# Side-chain replacements in a minibinder against a DUF928 protein

The target is a DUF928 domain-containing protein from Synechococcales.

Target sequence: MLPTRTLLLVALAAALAPPSWAEGGGVRPEDARPPGLLLLQERPGLGGKQAIGIYGAVADAKTPGLWRIKLWDEQPNDVKVRSETIRCTPAAPMRVTSDGPNLYIRELNPGGAITTANHIDHLVWWATCFPEQAGKDPAGLGPLARQLGYSGSLRESEQIVPGRYR

Starting binder sequence: SERLERLRRRLIREWLEEVDEAGSKKEGVDVLIFFMFENAERRRRFSPEERRVFFGVMAFFLERKMAR

In silico complex, binder last:
């Protein structure tokens, strides 16, 4: 039998049936989003929303065009935060991520082709390097990238270090 | 090839002191990321074989720093 004090907190309703949401109790991931989050994708998933965004961008004092960011990777009942390093300069745009033991180094070609495989890399890159474009589909930003000095003719690649070289 | 081995030795020579002087695993990783960005234009001109050498040297230092 549930204690009557629970009903005092919520008034009522529980008189019919205690809300099962009370047992799940925690702060929802979308309610814990950090100040200044630039939301890049949001879509429905099993059990609630999934979302990806960035925040906390800091320019590296030593290396021009280098930015450190936090990636907010939100699942319906979990959030993962990862630190990433982004290079914005036209000569060698990059996104570097880590899963602890490995570095994932993605050399990017802004102004070039956008595919399902590289779409998220370009979302993160645009939001970091040109925050006013955050959340726009990179497939439509090719002409802007070329106006900004990105050739569109670089070779994209992914390297995993030190793990298995693919 | 002899050319690829010379590249490997040159990269190791260029990076060894600063990686070893890094005071923590995190600082060592940051040094390696710094060298990766410093060499971006150089790496853009690399053949596929030279790129494998470059990232092999990164792996060598990352493992060296993590094993310490």
């Amino acid at each position: 039998m549930l204690p009557t004090r629970t009903l005092l907190l919520v008034a009522l309703a529980a008189a019919l049936a205690p809300p099962s949401w009370a047992e799940g109790g925690g702060v929802r991931p979308e309610d814990a989003r950090p100040p200044g989050l630039l939301l890049l994708q949001e879509r429905p998933g099993l059990g609630g929303k999934q979302a990806i965004g960035i925040y906390g961008a800091v320019a590296d004092a030593k290396t021009p065009g280098l930015w450190r960011i936090k990636l907010w990777d939100e699942q319906p009942n979990d959030v993962k935060v990862r630190s990433e390093t982004i290079r914005c300069t036209p000569a060698a745009p990059m996104r570097v991520t880590s899963d602890g033991p490995n570095l994932y180094i993605r050399e990017l070609n802004p102004g070039g082709a956008i595919t399902t495989a590289n779409h998220i890399d370009h979302l993160v890159w645009w939001a970091t390097c040109f925050p006013e474009q955050a959340g726009k589909d990179p497939a439509g930003l090719g002409p802007l990238a070329r106006q900004l000095g990105y050739s569109g003719s670089l070779r994209e690649s992914e390297q995993i270090v030190p793990g298995r070289y693919r | 090839s002899e050319r690829l081995e010379r590249l490997r030795r040159r990269l190791i020579r260029e990076w060894l002191e600063e990686v070893d002087e890094a005071g923590s695993k995190k600082e060592g990783v940051d040094v390696l990321i710094f060298f990766m960005f410093e060499n971006a234009e150089r790496r853009r001109r690399f053949s596929p074989e030279e790129r494998r050498v470059f990232f092999g040297v990164m792996a060598f230092f990352l493992e060296r720093k993590m094993a310490r």

All structures here are modelled, so every effect on binding is a prediction rather than a measurement.

## Round 1: arginine 44 to valine

The first replacement is arginine 44 to valine, in the binder's second helix. The starting design, our initial reference, has no reliable placement on the target, so Arg44 has no assignable partners. The variant ranks about the same, and Arg44 stays. Its placement is also uncertain, leaving no contacts to interpret.

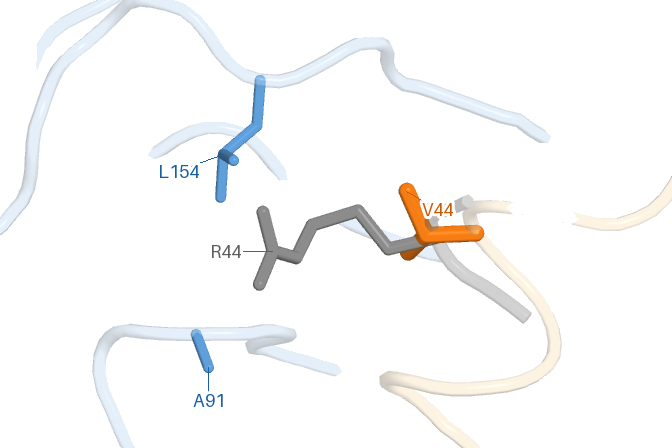
Arginine 44 to valine near target Ala91 and Leu154, with the old side chain in gray, the new one in orange and target residues in blue. Only one of the repeated predictions is pictured each time, with dashes for its possible hydrogen bonds; the text goes by what most predictions agree on, which may be fewer bonds.

## Round 2: phenylalanine 55 to methionine

In the binder's third helix, phenylalanine 55 to methionine swaps a ring with no established partners for a flexible chain. This underperforms in silico and is dropped. Neither version docks convincingly, so the contacts cannot say why.

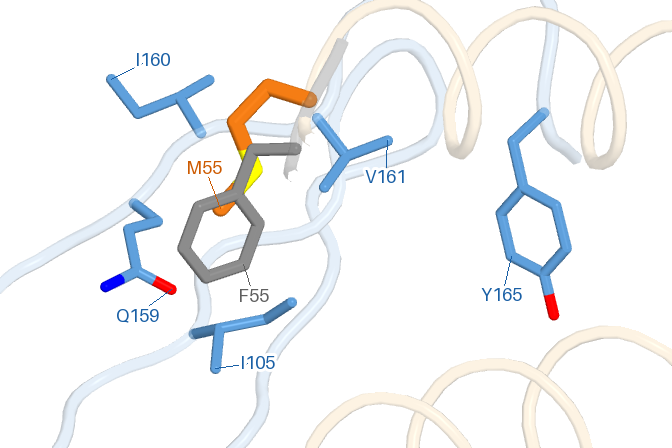
Phenylalanine 55 to methionine, with target Ile105, Gln159, Ile160, Val161 and Tyr165.

## Round 3: glutamate 63 to phenylalanine

Glutamate 63 to phenylalanine puts an aromatic ring in place of a third-helix acid whose contacts are unknown. The design ranks worse than the reference. It still lacks a trustworthy binding mode, and the cause remains open.

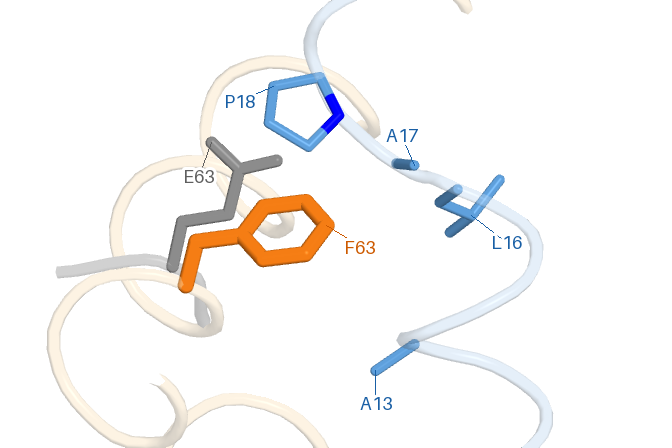
Glutamate 63 to phenylalanine, with the old binder superimposed on the new pose, beside target Ala13, Leu16, Ala17 and Pro18.

## Round 4: glutamate 63 to arginine

Glutamate 63 to arginine reverses the charge at the same unplaced position. The replacement is predicted to improve binding, and this design becomes the reference.

The binder now has a defined position, with Arg63 lying against the target's Pro162, Gly163, Arg164 and Tyr165. Simple charge attraction is an unlikely reason, since target Arg164 is also positive. More plausibly, the long, flexible side chain fits along this mostly loop segment.

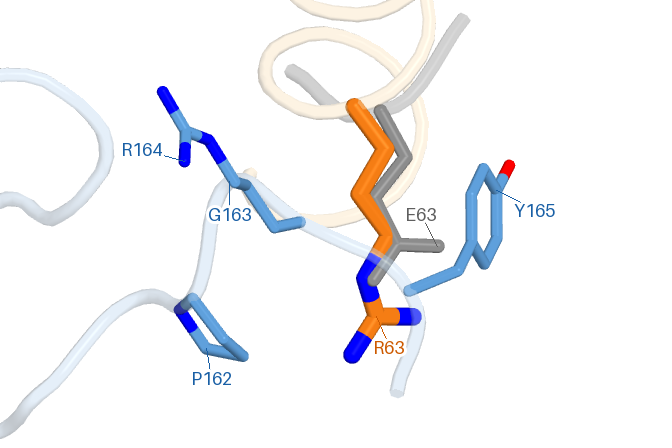
Glutamate 63 to arginine, with target Pro162, Gly163, Arg164 and Tyr165.

## Round 5: aspartate 30 to glutamate

Binder Asp30, in the second helix, forms a salt bridge with target Arg68. Aspartate 30 to glutamate keeps the charge and adds a methylene group. The modelled interaction gets much weaker, so Asp30 is retained. The variant no longer docks reliably, which suggests that the acid's reach matters as well as its charge.

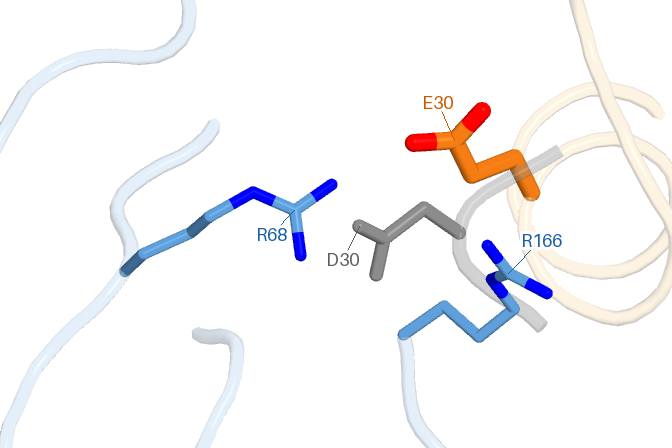
Aspartate 30 to glutamate, shown with target Arg68 and Arg166.

## Round 6: alanine 59 to leucine

Alanine 59 to leucine enlarges a third-helix residue that rests on target Pro162. It ranks far worse and is discarded. No dependable pose remains, probably because the helix runs too close to the target here to fit a branched side chain.

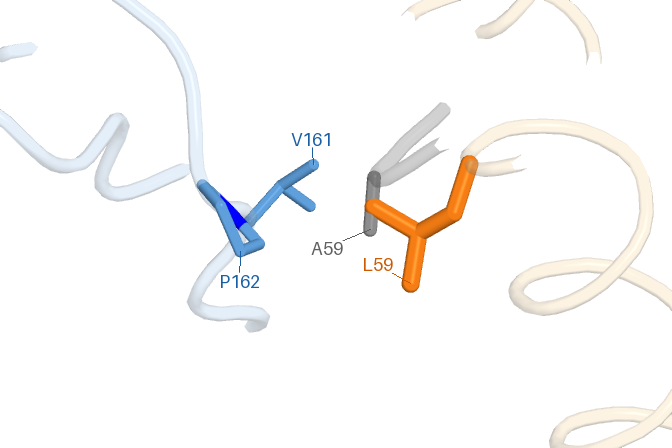
Alanine 59 to leucine, beside target Val161 and Pro162.

## Round 7: lysine 65 to isoleucine

Lysine 65 to isoleucine changes a third-helix residue that makes no consistent contact with the target. The variant is predicted to bind far more tightly and takes over as the reference.

Ile65 has no lasting target partner either, but binder Leu62 now touches target Asn102. The effect therefore seems indirect: a hydrophobic side chain may settle the binder's own packing and change how the helix is presented.

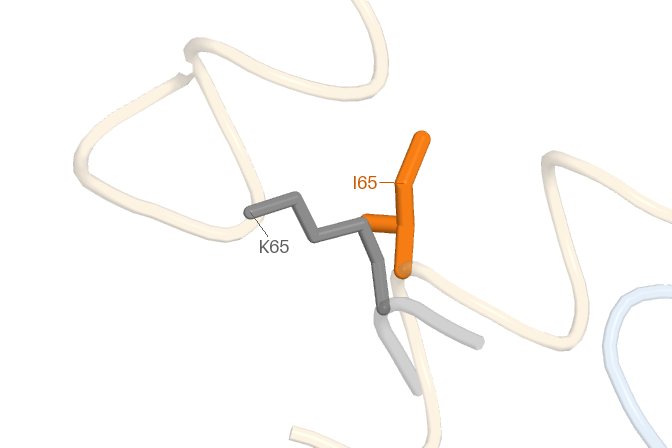
Lysine 65 to isoleucine, with no target residue near enough to draw.

## Round 8: methionine 58 to valine

Binder Met58 sits against target Val161, and methionine 58 to valine shortens this third-helix side chain. The change is predicted to impair binding severely, so Met58 stays.

Val58 still meets Val161, but the wider interface shifts. Binder Glu41, Arg44 and Phe55 pick up target Ala91, Leu154 and Ile105, respectively, while binder Val29, Met36 and Ala59 lose target Leu103, Met94 and Pro162. A short, beta-branched residue, which is less suited to helices, may seat the binder differently.

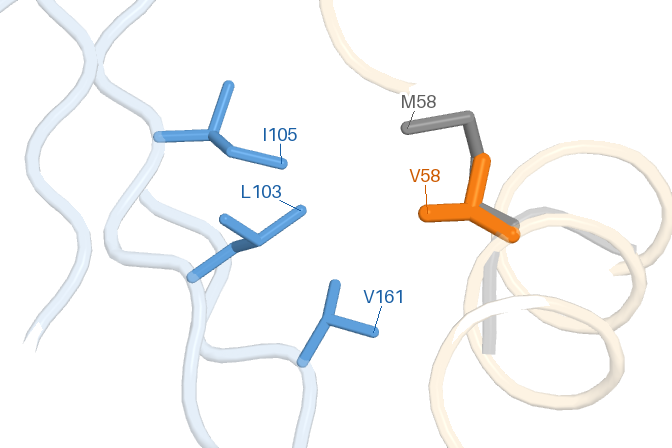
Methionine 58 to valine, with target Leu103, Ile105 and Val161.

## Round 9: alanine 59 to tryptophan

Alanine 59 to tryptophan places the largest side chain where a methyl group meets target Pro162. The design underperforms heavily in silico and is set aside. As with leucine, the binder loses its defined placement, supporting the idea that there is little room here.

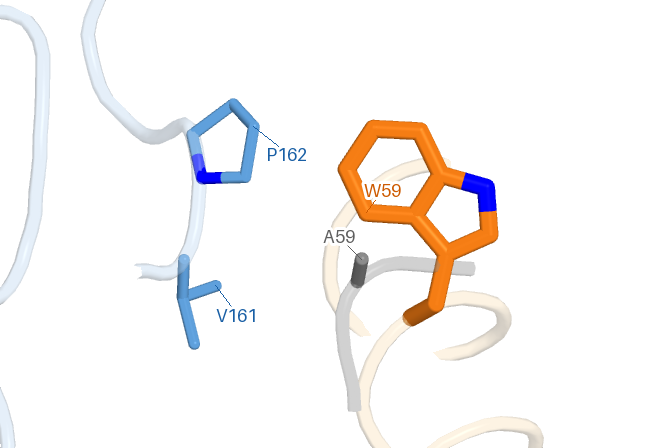
Alanine 59 to tryptophan, beside target Val161 and Pro162.

## Round 10: phenylalanine 37 to tryptophan

Binder Phe37, in the second helix, nestles among target Leu66, Thr85, Arg87 and Met94. With phenylalanine 37 to tryptophan, the design is predicted to bind more weakly, and the reference stands.

Trp37 keeps Leu66 and Arg87, with a backbone hydrogen bond to the latter, but trades Thr85 and Met94 for target Thr63, Pro64, Gly65 and Thr89. The bigger ring apparently fits the original site less well, and its new neighbours do not seem to compensate.

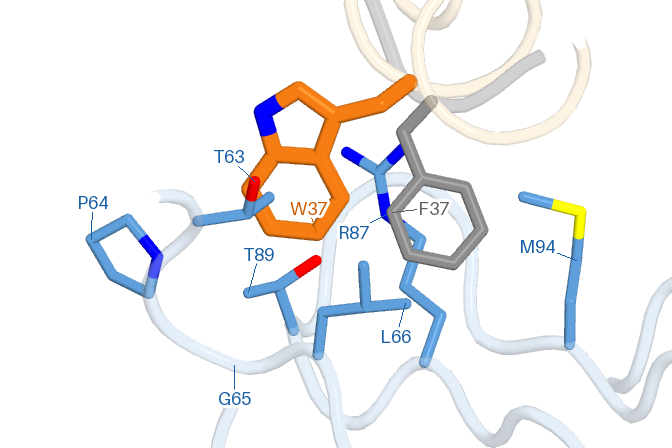
Phenylalanine 37 to tryptophan, among target residues including Thr63, Leu66, Arg87, Thr89 and Met94.

## Round 11: arginine 51 to alanine

Arginine 51 to alanine truncates a third-helix residue that forms a salt bridge with target Glu107 and a hydrogen bond with Ser157, while lying near the target's like-charged Arg155. The variant ranks far worse, and Arg51 is kept.

Ala51 has no persistent target contact, and binder Leu62 loses target Asn102. The arginine's polar interactions likely outweigh any repulsion from Arg155.

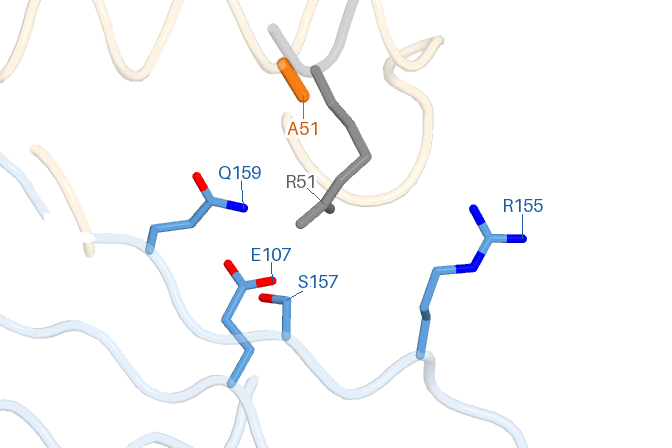
Arginine 51 to alanine, with target Glu107, Arg155, Ser157 and Gln159.

## Round 12: methionine 36 to leucine

Methionine 36 to leucine alters a second-helix residue lying on target Met94 and Ile105. The modelled interaction gets much stronger, and Leu36 joins the reference.

Leucine keeps both partners. Binder Phe37 gains target Ile86 and binder Phe55 gains Ile105, although binder Val29 loses target Leu103. Compact and less flexible than methionine, leucine may fill this hydrophobic patch while letting the nearby rings settle closer.

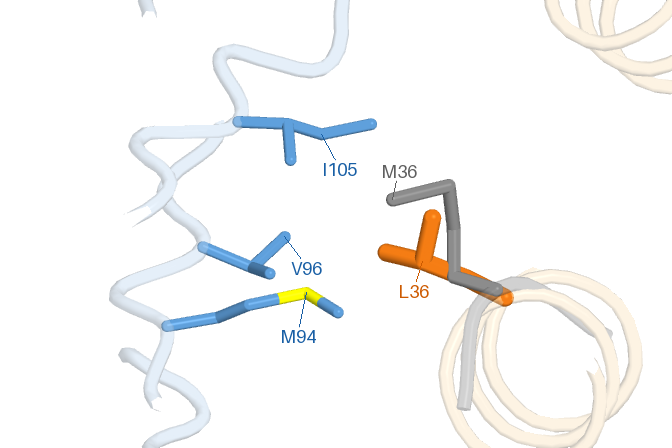
Methionine 36 to leucine, with target Met94, Val96 and Ile105.

## Round 13: leucine 36 to tyrosine

Leucine 36 to tyrosine brings a polar-tipped ring to the same contact with target Met94 and Ile105. This is predicted to impair binding greatly, so Leu36 remains.

Tyr36 holds those contacts and hydrogen-bonds to target Glu107, but binder Arg51 loses its salt bridge to that residue. Binder Phe37 and Phe55 also give up target Ile86 and Ile105. Tyrosine probably crowds the patch and competes for Glu107.

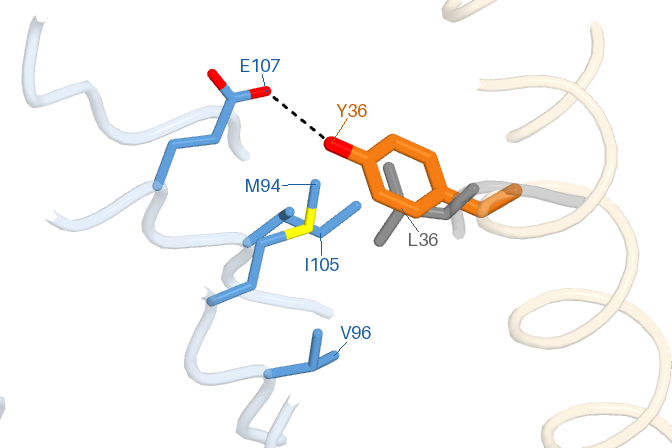
Leucine 36 to tyrosine, with target Met94, Val96, Ile105 and Glu107.

## Round 14: aspartate 30 to glutamate

Aspartate 30 to glutamate returns, now on a reference carrying Ile65 and Leu36, where Asp30 still pairs with target Arg68. Again the design ranks far worse and is dropped.

Glu30 only grazes Arg68, and binder Phe37 loses target Ile86. A similar result in both backgrounds suggests that the salt bridge depends on aspartate's shorter geometry.

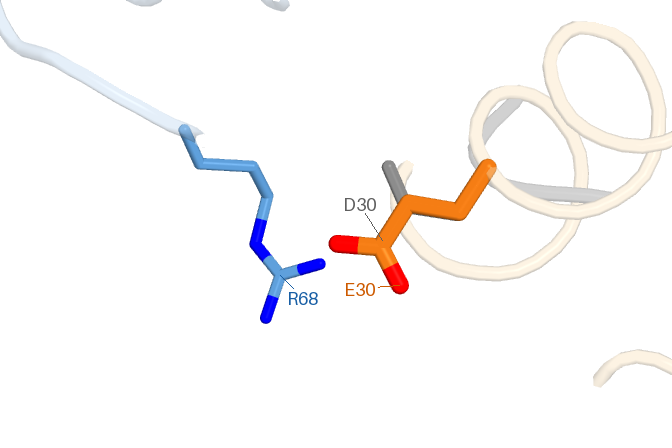
Aspartate 30 to glutamate, beside target Arg68.

## Round 15: arginine 63 to tyrosine

Binder Arg63 lies along target Gly163, Arg164 and Tyr165. Arginine 63 to tyrosine underperforms by a wide margin in silico, leaving the reference unchanged.

Tyr63 reaches Arg164 and Tyr165 but not Gly163. Together with the phenylalanine result, this suggests that a rigid ring follows the loop less well than arginine does, though the lost charge may also matter.

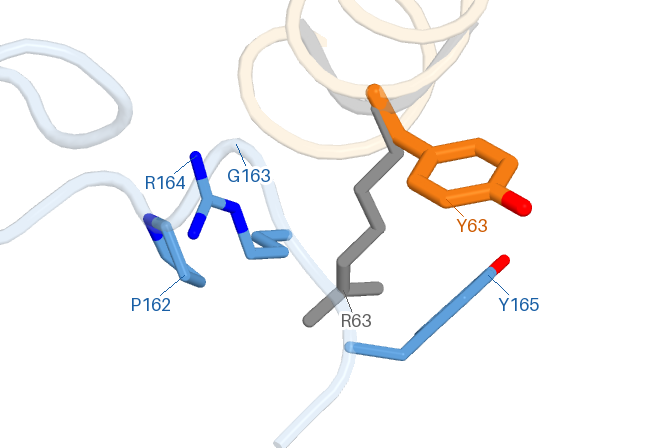
Arginine 63 to tyrosine, with target Pro162, Gly163, Arg164 and Tyr165.

## Round 16: arginine 43 to leucine

Binder Arg43, in the second helix, makes a salt bridge with target Glu107. With arginine 43 to leucine, the design outperforms the reference in silico and replaces it.

Leu43 only brushes target Met94 and Glu107. Elsewhere, binder Ile33 gains target Leu103 and binder Ala40 gains target Arg87 and Met94, while binder Ala59 leaves target Pro162. The second helix may now sit closer, and the lost bridge may be dispensable because binder Arg51 also pairs with Glu107.

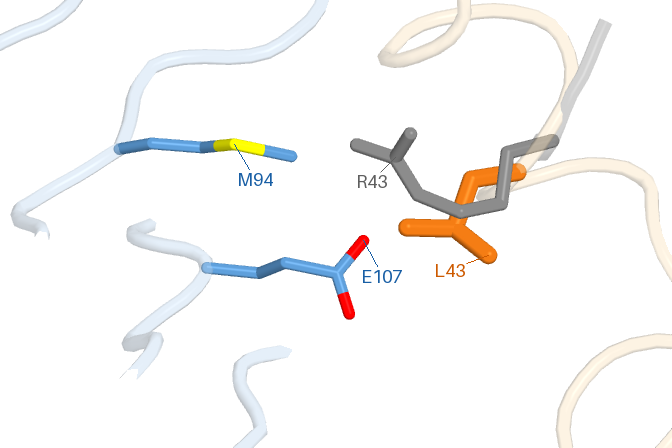
Arginine 43 to leucine, with target Met94 and Glu107.

## Round 17: alanine 67 to phenylalanine

Alanine 67 to phenylalanine enlarges a residue near the binder's C-terminus that touches target Tyr165. Predicted binding is essentially unchanged, and Ala67 stays. The ring lies against target Arg164 instead, apparently an even trade.

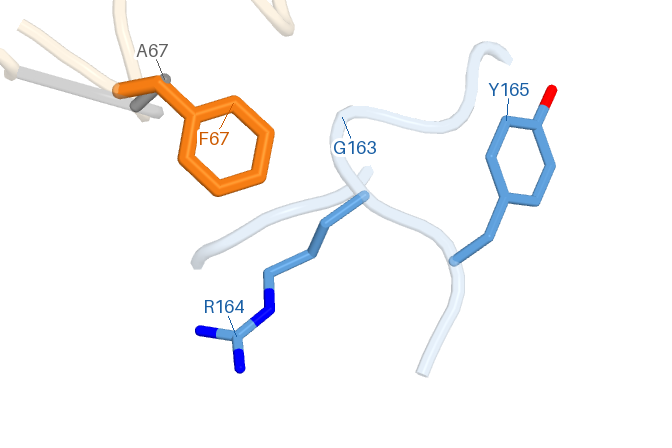
Alanine 67 to phenylalanine, with target Gly163, Arg164 and Tyr165.

## Round 18: phenylalanine 55 to tyrosine

Phenylalanine 55 to tyrosine adds a hydroxyl to a ring resting on target Ile105 and Gln159. The variant ranks about level with the reference and is not carried forward. Tyr55 keeps both partners, and binder Arg44 gains contact with target Glu107. The ring seems to do the work, with the hydroxyl merely tolerated.

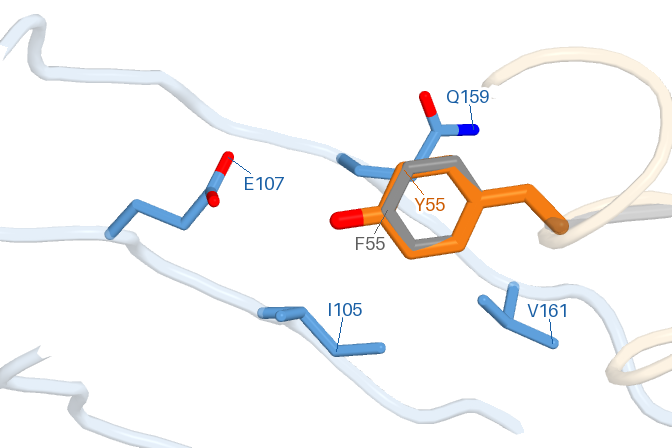
Phenylalanine 55 to tyrosine, with target Ile105, Glu107, Gln159 and Val161.

## The best-ranked design

The overall best is the design from round 16, which ranks far better than the start. It combines glutamate 63 to arginine, lysine 65 to isoleucine, methionine 36 to leucine and arginine 43 to leucine.

Final binder sequence: SERLERLRRRLIREWLEEVDEAGSKKEGVDVLIFFLFENAERLRRFSPEERRVFFGVMAFFLRRIMAR

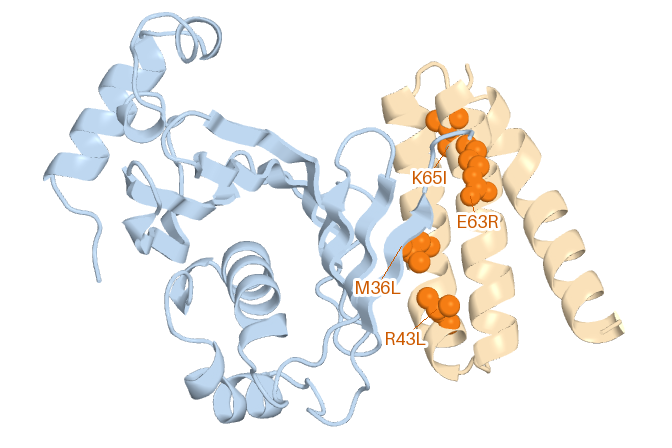
The whole final complex, with the target in pale blue, the binder in pale orange and side chains that differ from the start as orange spheres.

## What this target wants from a binder

The predictions favor a hydrophobic face, built from the binder's second and third helices, laid across the target's strands. In the confidently modelled final interface, binder Ile33, Leu36, Phe37 and Ala40 cover a surface that includes target Thr85, Arg87, Met94, Val96 and Ile105. Binder Phe55, Met58 and Leu62 extend the packing over target Leu103, Ile105, Gln159 and Val161. Among the residues tried, the models prefer leucine at 36, phenylalanine at 37 and methionine at 58, with phenylalanine or tyrosine at 55.

Around this core, they favor arginine at binder position 51 for target Glu107 and Ser157, and arginine at 63 for the target loop around Gly163 and Tyr165, which binder Met66 and Ala67 also touch. Binder Glu41 and Arg44 meet target loops at Ala91, Ala92 and Leu154, but neither is varied in a reliably docked design. Aspartate is preferred at 30, although its salt bridge is not among the final contacts. Leucine at 43 and isoleucine at 65 appear to help indirectly.

The predictions argue against bulk at binder position 59, aromatic rings at 63, tyrosine at 36, tryptophan at 37, valine at 58, glutamate at 30 and truncation of Arg51. Overall, they favor side chains that let their neighbours pack well, even over ones that offer an extra hydrogen bond or salt bridge.